Student: The site on this target, a transposase family protein from Cyanophyceae, mixes greasy and aromatic side chains with charged ones, mostly on helices. How can a nanobody cover the greasy parts without burying polar groups that have no partner?

The target sequence is: MTYEQVKSLKSEDFKRLCGVRPDTFNEMLEVVRSLHRTKQKTGRPGKLSLEDQLLMTLEYWREYRTYFHIGQSWGVNESTAYRIIRKIEDTLTKSAYLLFFG

The starting nanobody is: EVQLVESGGGVVQPGRSLRLSCAASGFTIKDHIMHWVRQAPGKGLEWIGNIFMRRSTYYNPSLKSLVTISRDDSTNTLYLQMNSLRAEDTAIYYCARQGRILEIDRRRPFDSWGKGTLVTVSS

Predicted starting complex, target first:
Amino acid sequence: MTYEQVKSLKSEDFKRLCGVRPDTFNEMLEVVRSLHRTKQKTGRPGKLSLEDQLLMTLEYWREYRTYFHIGQSWGVNESTAYRIIRKIEDTLTKSAYLLFFG
Amino acid sequence: EVQLVESGGGVVQPGRSLRLSCAASGFTIKDHIMHWVRQAPGKGLEWIGNIFMRRSTYYNPSLKSLVTISRDDSTNTLYLQMNSLRAEDTAIYYCARQGRILEIDRRRPFDSWGKGTLVTVSS
Repeated sequence: MTYEQVKSLKSEDFKRLCGVRPDTFNEMLEVVRSLHRTKQKTGRPGKLSLEDQLLMTLEYWREYRTYFHIGQSWGVNESTAYRIIRKIEDTLTKSAYLLFFG
Repeated sequence: EVQLVESGGGVVQPGRSLRLSCAASGFTIKDHIMHWVRQAPGKGLEWIGNIFMRRSTYYNPSLKSLVTISRDDSTNTLYLQMNSLRAEDTAIYYCARQGRILEIDRRRPFDSWGKGTLVTVSS
């Protein structure tokens, strides 16, 4: 489910599909935007939005799916799914570290 | 009630290894990003690393070759393995839960801390 498909759902339904309430999702998204490098050297046109990258990562955390299965559901190859998820995790790590230890 | 209780500290000789434990209660540890932090005498807090829900880990670059974070979901316990201990590793070691990304109107990086466990590296 892409962000465009879920963004208008009521809070309860958004949480059931995405794993978090919309306000929590928006807070996580702000963190990702503030620390996101605008150029990712993936080389692929038509990249997933940051919202979709965050939704992919939330799916990975909640489900016992492999990077391969996540990639298939999002129309990206396994290595791209891996890199996206690693990037989001690294970004959330840096934001927690910088806000309170920096 | 959320509780975090660290254990496994003590006096160890330089060059030795030590594994610290953090017993969690009142929440399910695998649903949160968990951290290890330390404070040497007279110094500020130093971040050691974290572990995510699917067990990926990220470390302070200055420590990454010396430490490993893991967790046992069946016992709801977080671990810190430390190797090749040095005198500068003497500190109180804390586990901490990253604040709820899910519910917090005001951002806090850590919403729960343990009491800490003292590690003294001394000959």

Tutor: We can compare each variant with the parent sequence, meaning the best design so far. Structures and outcomes alike are computed, not measured, with each effect drawn from a comparison of predicted interfaces. Numbering is sequential along each chain, with no antibody scheme.

Student: Is there any binding penalty from p.Lys30Leu, in the binder's CDR1?

Tutor: None is predicted, and no bonus either. Lys30 hydrogen-bonds to target Tyr64, while leucine finds no lasting contact. That bond seems to be worth little, and the parent sequence stays.

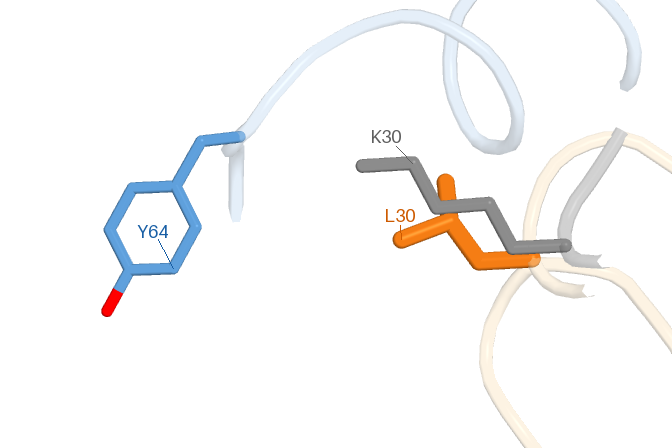
The p.Lys30Leu change beside target Tyr64, with the old side chain gray, the new one orange and the target's residues blue. Each close-up shows one of several predicted models, with close polar atoms joined by dashes; some don't hold up in repeat predictions, and the text doesn't count them.

Student: Explain how p.Ile104Tyr, in CDR3, changes binding.

Tutor: It boosts predicted binding and is carried forward. Ile104 only grazes target Glu27, whereas tyrosine rests against target Met28. A broad ring plausibly suits methionine's flexible, nonpolar side chain. The gain comes despite the loss of the bond from binder Lys30 to target Tyr64.

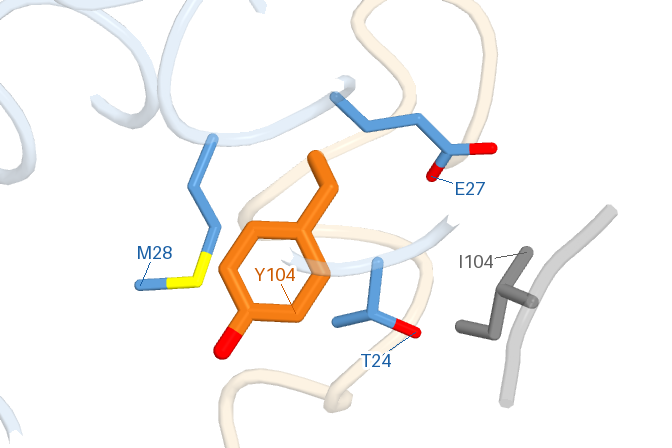
The p.Ile104Tyr change near target Thr24, Glu27 and Met28, with the old binder laid onto the new pose.

Student: Would p.Leu102Phe, in the same loop, be considered an affinity-maturing change?

Tutor: No, computed affinity stays flat, so leucine remains. Leu102 has no stable contact in this parent sequence. Phenylalanine reaches target Val20 and Trp61, and binder Phe110 meets target Phe101. The contacts don't explain why this extra packing brings no gain.

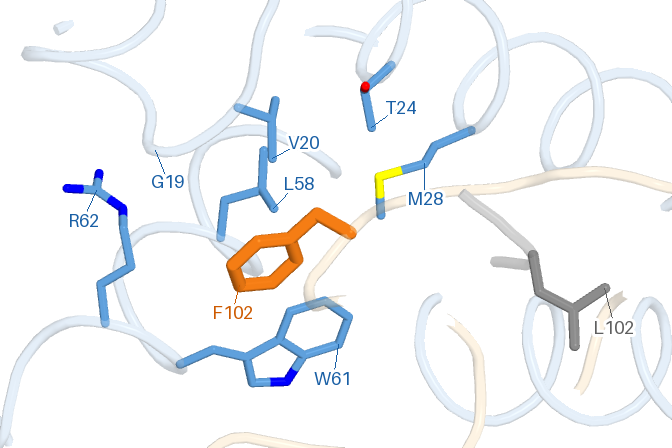
The p.Leu102Phe change among target Val20, Met28, Leu58 and Trp61, with the old binder overlaid on the new pose.

Student: After p.Tyr58Trp, in CDR2, does binding go down?

Tutor: Yes, it is predicted to go down, and tyrosine stays. Tyr58 lies against target Arg86, Glu89 and Asp90 and hydrogen-bonds to Glu89. Tryptophan keeps that packing and adds target Thr93, but loses the bond. Either its bulk or the missing bond could be responsible.

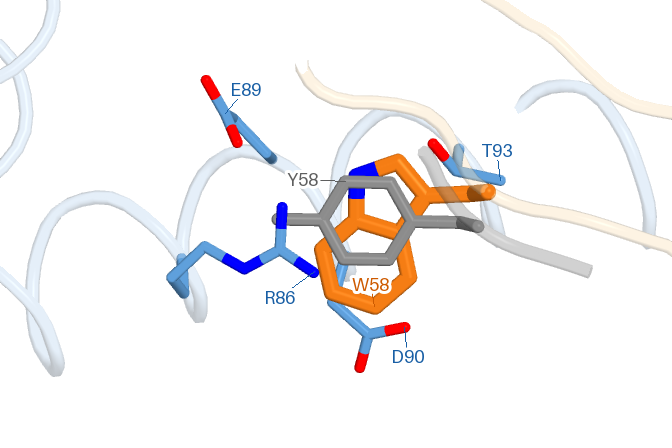
The p.Tyr58Trp change against target Arg86, Glu89, Asp90 and Thr93.

Student: With p.Asn50Ser, also in CDR2, does the binder become less sticky?

Tutor: Yes, far less sticky in the prediction, so the change is dropped. Asn50 hydrogen-bonds to target Thr93, which serine hardly reaches. Serine can form hydrogen bonds too, but it is probably too short to make this one.

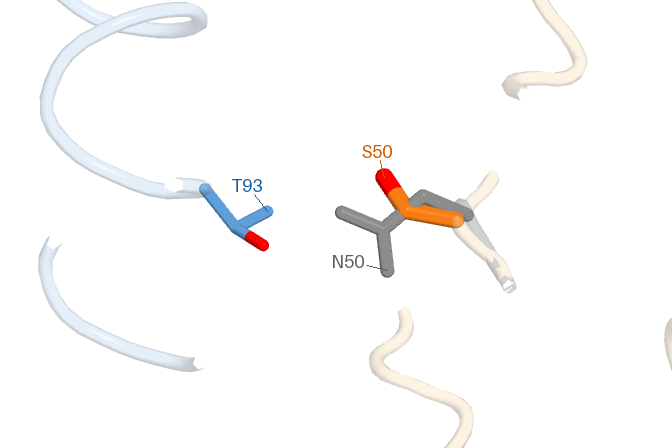
The p.Asn50Ser change beside target Thr93.

Student: Does the CDR2 variant p.Arg54Ile enhance binding?

Tutor: No, it sharply reduces predicted binding and is discarded. Arg54 hydrogen-bonds to the backbone of target Tyr60 and Arg65 while lying against Tyr60, Trp61 and Tyr64. Isoleucine's side chain cannot donate such bonds, which may explain the loss. The variant has no reliable modelled placement, so its own contacts are unknown.

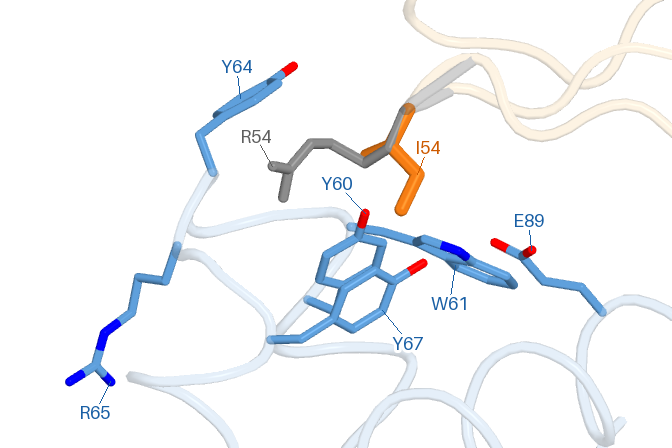
The p.Arg54Ile variant laid onto the earlier design's pose, near target Tyr60, Trp61, Tyr64 and Arg65.

Student: Any binding penalty from p.Arg54Gly?

Tutor: Yes, a large predicted penalty, so arginine stays. With no side chain, glycine gives up the bonds to the target backbone and only brushes target Tyr60. Binder Tyr104 also leaves target Met28. Emptying this position seems to remove both a polar anchor and its surrounding packing.

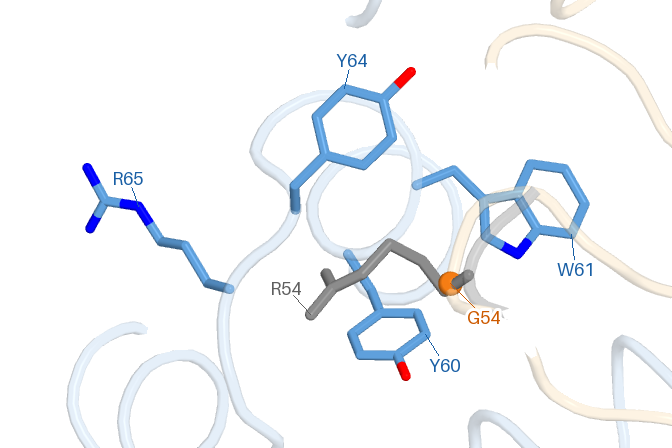
The p.Arg54Gly change with target Tyr60, Trp61, Tyr64 and Arg65.

Student: Briefly, how does p.Tyr58Phe change binding?

Tutor: It leaves modelled binding about as is, and the parent sequence stands. Phenylalanine loses the hydrogen bond to target Glu89, keeps tyrosine's packing and adds target Thr93. Since the hydroxyl appears dispensable, tryptophan's penalty more likely comes from its size or shape.

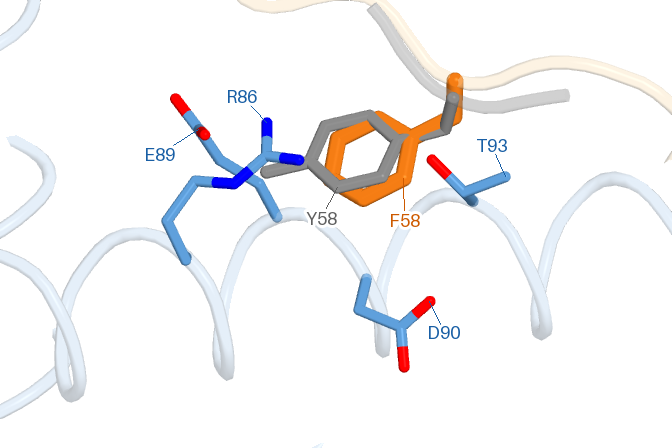
The p.Tyr58Phe change against target Arg86, Glu89, Asp90 and Thr93.

Student: Would p.Pro109Ile, in CDR3, count as affinity-maturing?

Tutor: Yes, it matures predicted affinity and joins the parent sequence. Pro109 has no persistent contact, but isoleucine settles against target Ala96 and Leu99, a nonpolar helical patch that should suit it. Elsewhere, binder Phe52 gains target Leu92 and binder Tyr58 gains target Thr93, while binder Tyr104 loses target Met28. Some of the benefit may therefore come from a wider adjustment.

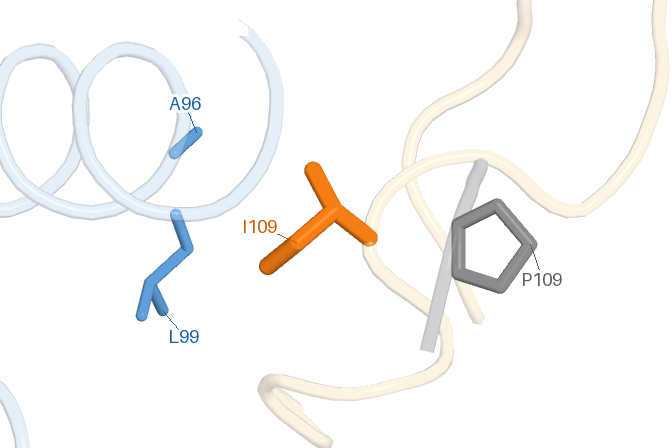
The p.Pro109Ile change beside target Ala96 and Leu99, with the old binder laid onto the new pose.

Student: After p.Ser56Arg in CDR2 together with p.Tyr104Leu, does binding go down?

Tutor: Yes, computed binding falls, and neither is kept. Ser56 hydrogen-bonds to target Glu89. Arginine bonds to target Tyr82 instead and brings its positive charge close to target Arg86, which loses its contacts with binder Tyr58. Binder position 104 only skims target Glu27 either way. Repulsion is a plausible cause, but the two changes aren't separated.

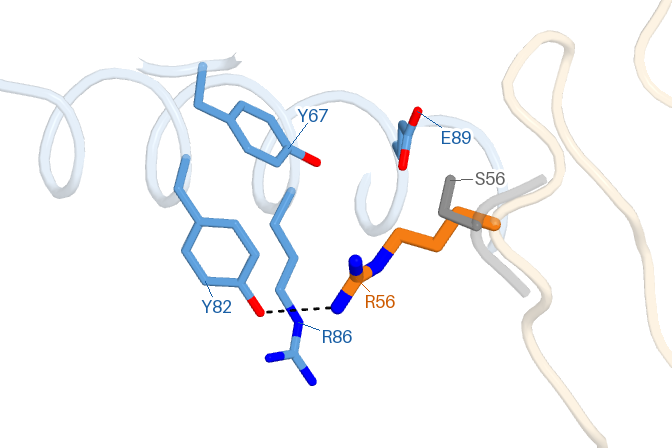
The p.Ser56Arg change among target Tyr67, Tyr82, Arg86 and Glu89.

Student: With p.Phe52Leu, in CDR2, does the binder become less sticky?

Tutor: Yes, it is predicted to be much less sticky, so phenylalanine remains. Its ring sits against target Trp61, Glu89 and Leu92, and the smaller leucine may fail to fill that space. This is tentative, because the variant cannot be placed on the target with confidence.

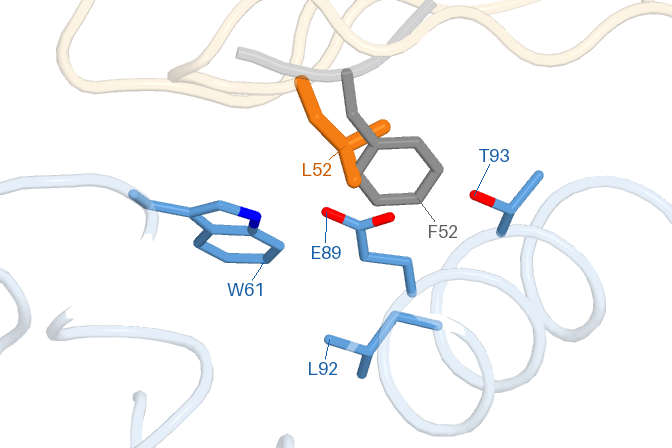
The p.Phe52Leu change with target Trp61, Glu89, Leu92 and Thr93.

Student: Does p.Leu102Phe enhance binding now that the parent sequence carries Ile109?

Tutor: No, predicted binding is essentially unaltered, and leucine stays. Here Leu102 touches target Met28. Phenylalanine keeps that contact and adds target Trp61, and binder Tyr58 gains a bond to the backbone of target Arg86. However, binder Phe52 loses target Leu92, so gains and losses may cancel.

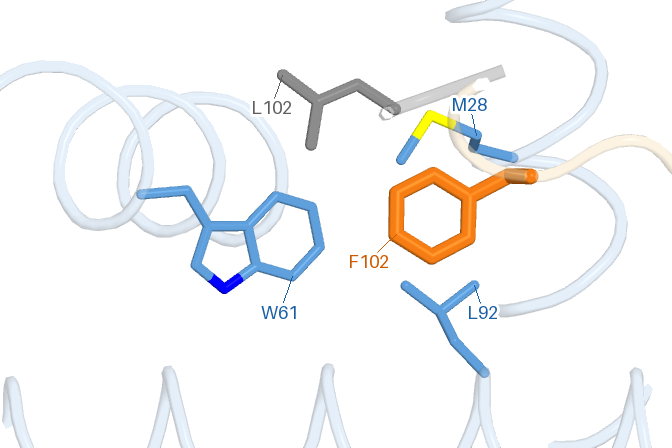
The p.Leu102Phe change near target Met28, Trp61 and Leu92, with the old binder overlaid on the new pose.

Student: Is there a binding penalty from p.Phe52Met?

Tutor: Yes, a heavy one is predicted, and the change is dropped. Methionine keeps target Trp61 and Glu89 but misses Leu92. Taken with the leucine variant, this suggests that greasiness alone is insufficient and that the position needs a broad, rigid ring.

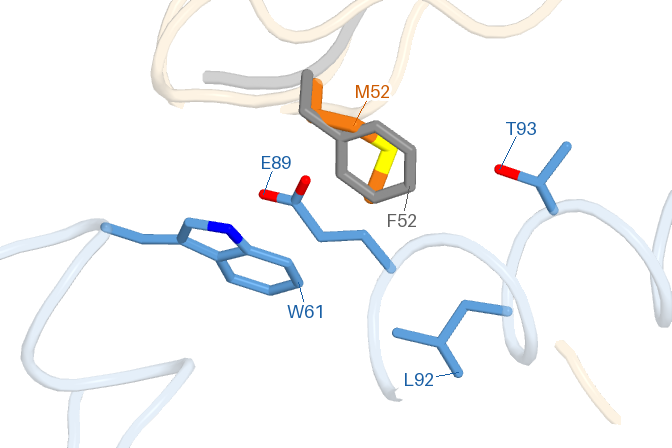
The p.Phe52Met change with target Trp61, Glu89, Leu92 and Thr93.

Student: How do p.Met53Tyr in CDR2 and p.Leu102Ile together change binding?

Tutor: They leave expected binding about where it is, so neither is adopted. Tyrosine leans on target Trp61 just as methionine does. Isoleucine keeps target Met28 and adds Glu27 and Val31, while binder Phe52 loses target Leu92. It looks like an even trade of packing.

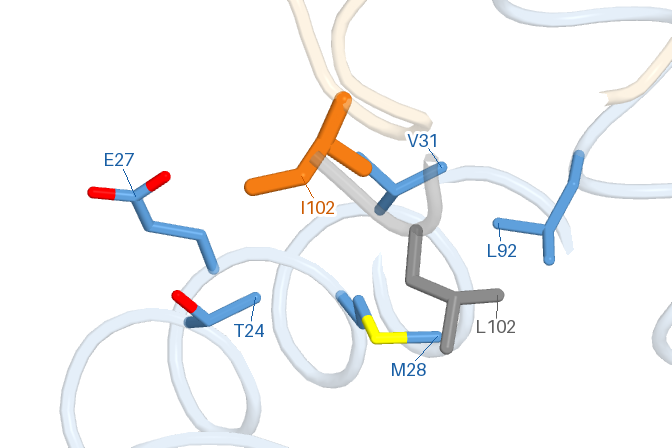
The p.Leu102Ile change near target Glu27, Met28 and Val31, with the old binder laid onto the new pose.

Student: Would p.Arg100Leu with p.Leu102Phe, both in CDR3, be considered affinity-maturing?

Tutor: No, modelled affinity stays flat, and the parent sequence holds. Arg100 has no lasting contact, and its replacement only grazes target Thr24. Phe102 keeps target Met28 and picks up target Leu92 as binder Phe52 lets go of it, perhaps just exchanging one contact for another.

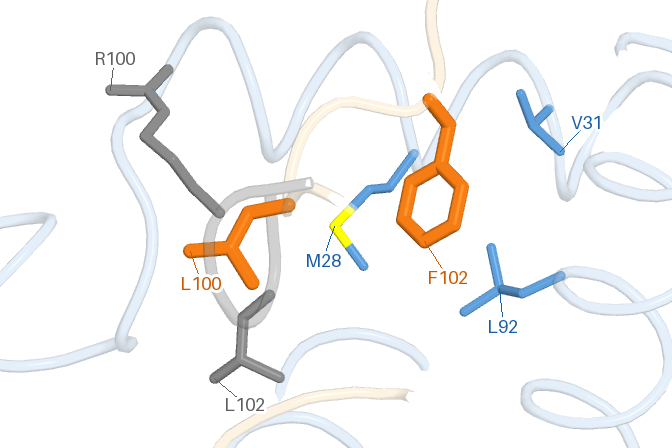
The p.Arg100Leu and p.Leu102Phe changes with target Met28, Val31 and Leu92, the old binder overlaid on the new pose.

Student: After p.Arg54Leu with p.Arg100Thr, does binding go down?

Tutor: Yes, predicted binding drops steeply, and both are discarded. Leu54 still lies against target Tyr60 and Tyr64 but lacks arginine's bonds to the target backbone. Binder position 100 has no stable contact before or after. The other variants at position 54 make leucine the likelier cause, though threonine may contribute.

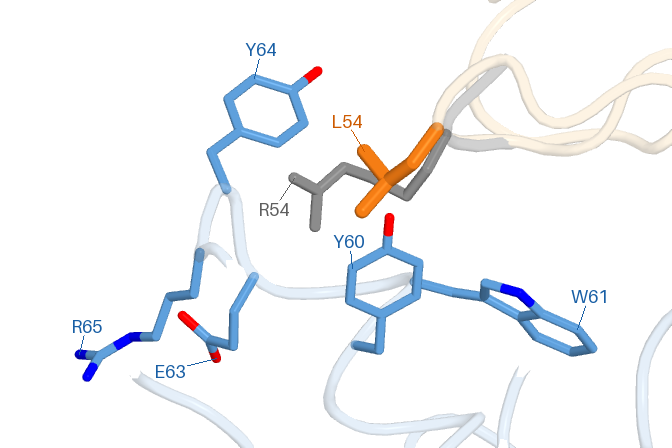
The p.Arg54Leu change among target Tyr60, Trp61, Glu63, Tyr64 and Arg65.

Student: With p.Asn50Arg and p.Ile109Leu, does the binder become less sticky?

Tutor: Yes, far less sticky as modelled, so neither is kept. The binder sits differently on the target. Arg50 trades the bond to target Thr93 for one to Tyr60 and a salt bridge with Glu89, but lies near the target's like-charged Arg86. Binder position 109 moves from target Ala96 and Leu99 to Trp61 and Leu98. With two changes and a new pose, neither can be blamed alone.

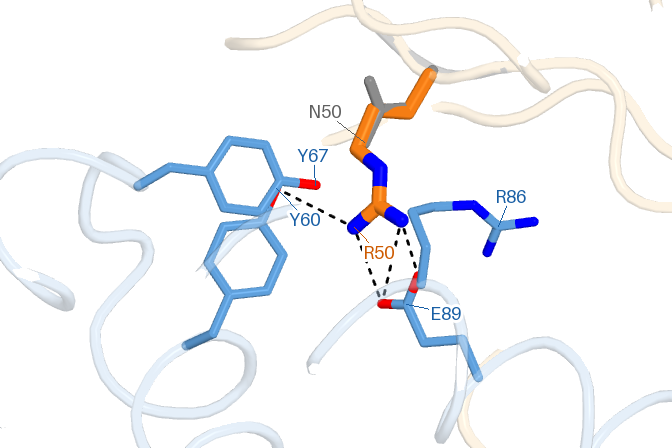
The p.Asn50Arg change near target Tyr60, Tyr67, Arg86 and Glu89, with the old binder laid onto the new pose.

Student: Does the variant combining p.Arg100Asn and p.Leu102Phe enhance binding?

Tutor: Yes, it enhances predicted binding and becomes the parent sequence. Where Leu102 touches target Met28, Phe102 nestles among target Val20, Leu58, Trp61 and Arg62, and binder Tyr104 regains Met28. Less favorably, binder Asp105 approaches the like-charged target Glu27, and binder Phe52 loses target Leu92.

Neither arginine nor asparagine at position 100 holds on to the target. Yet Phe102 is neutral alone or with Leu100, so Asn100 appears to matter, perhaps by changing how the loop sits. No variant shows whether it would help without Phe102.

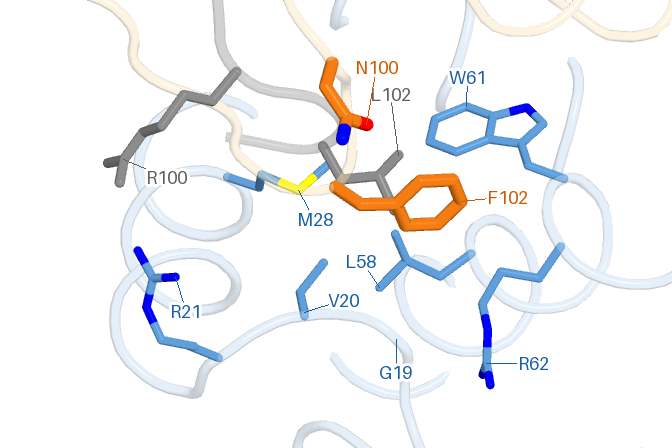
The p.Arg100Asn and p.Leu102Phe changes with target Val20, Met28, Leu58, Trp61 and Arg62.

Student: Any binding penalty from p.Arg54Asn?

Tutor: Yes, a large computed penalty, so arginine stays. Here Arg54 bonds to the backbone of target Tyr60, Glu63 and Arg65. Asparagine bonds to target Tyr60 and Glu89 instead. It is polar, but probably lacks the reach and positive charge that suit the backbone carbonyls of that target loop.

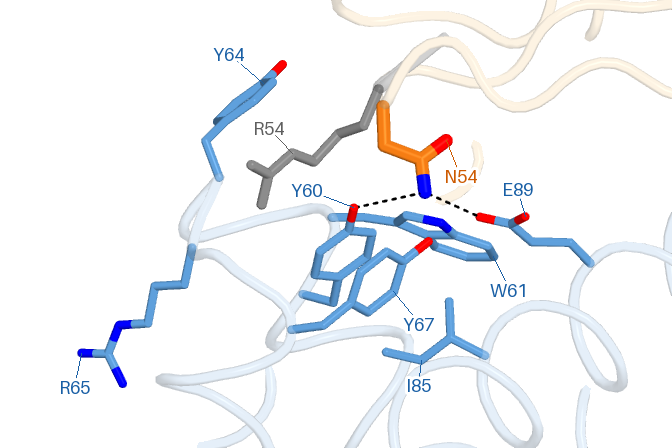
The p.Arg54Asn change among target Tyr60, Tyr64, Arg65 and Glu89.

Student: Which design is best overall?

Tutor: The one carrying p.Arg100Asn, p.Leu102Phe, p.Ile104Tyr and p.Pro109Ile, all in CDR3. It is predicted to bind far better than the start, and its interface is modelled with confidence.

Its sequence is: EVQLVESGGGVVQPGRSLRLSCAASGFTIKDHIMHWVRQAPGKGLEWIGNIFMRRSTYYNPSLKSLVTISRDDSTNTLYLQMNSLRAEDTAIYYCARQGNIFEYDRRRIFDSWGKGTLVTVSS

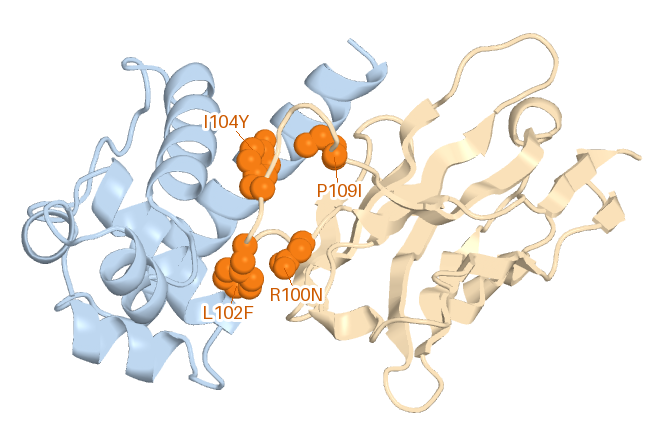
The whole final complex, with the target pale blue, the binder pale orange and the side chains that differ from the start as orange spheres.

Student: So what does this target want from a binder?

Tutor: In CDR2, the predictions favor Arg54 for the target backbone around Tyr60 to Arg65, the ring of Phe52 against target Trp61, and Asn50 reaching target Thr93. Binder position 58 accepts tyrosine or phenylalanine.

In CDR3, they favor nonpolar and aromatic packing: Ile109 on target Ala96 and Leu99, Tyr104 near target Met28, and Phe102, when paired with Asn100, against target Val20 and Trp61. In the final model, binder Arg106 also forms salt bridges with target Glu27 and Glu30, and the binder's framework residues Val37, Leu45 and Trp47 cover target Phe101, though no variant probes these.

The predictions argue against shortening binder positions 50 or 54, removing the ring at 52 and putting tryptophan at 58. Less certainly, since the evidence comes from paired changes, they also disfavor arginine at 50 or 56, close to the target's Arg86.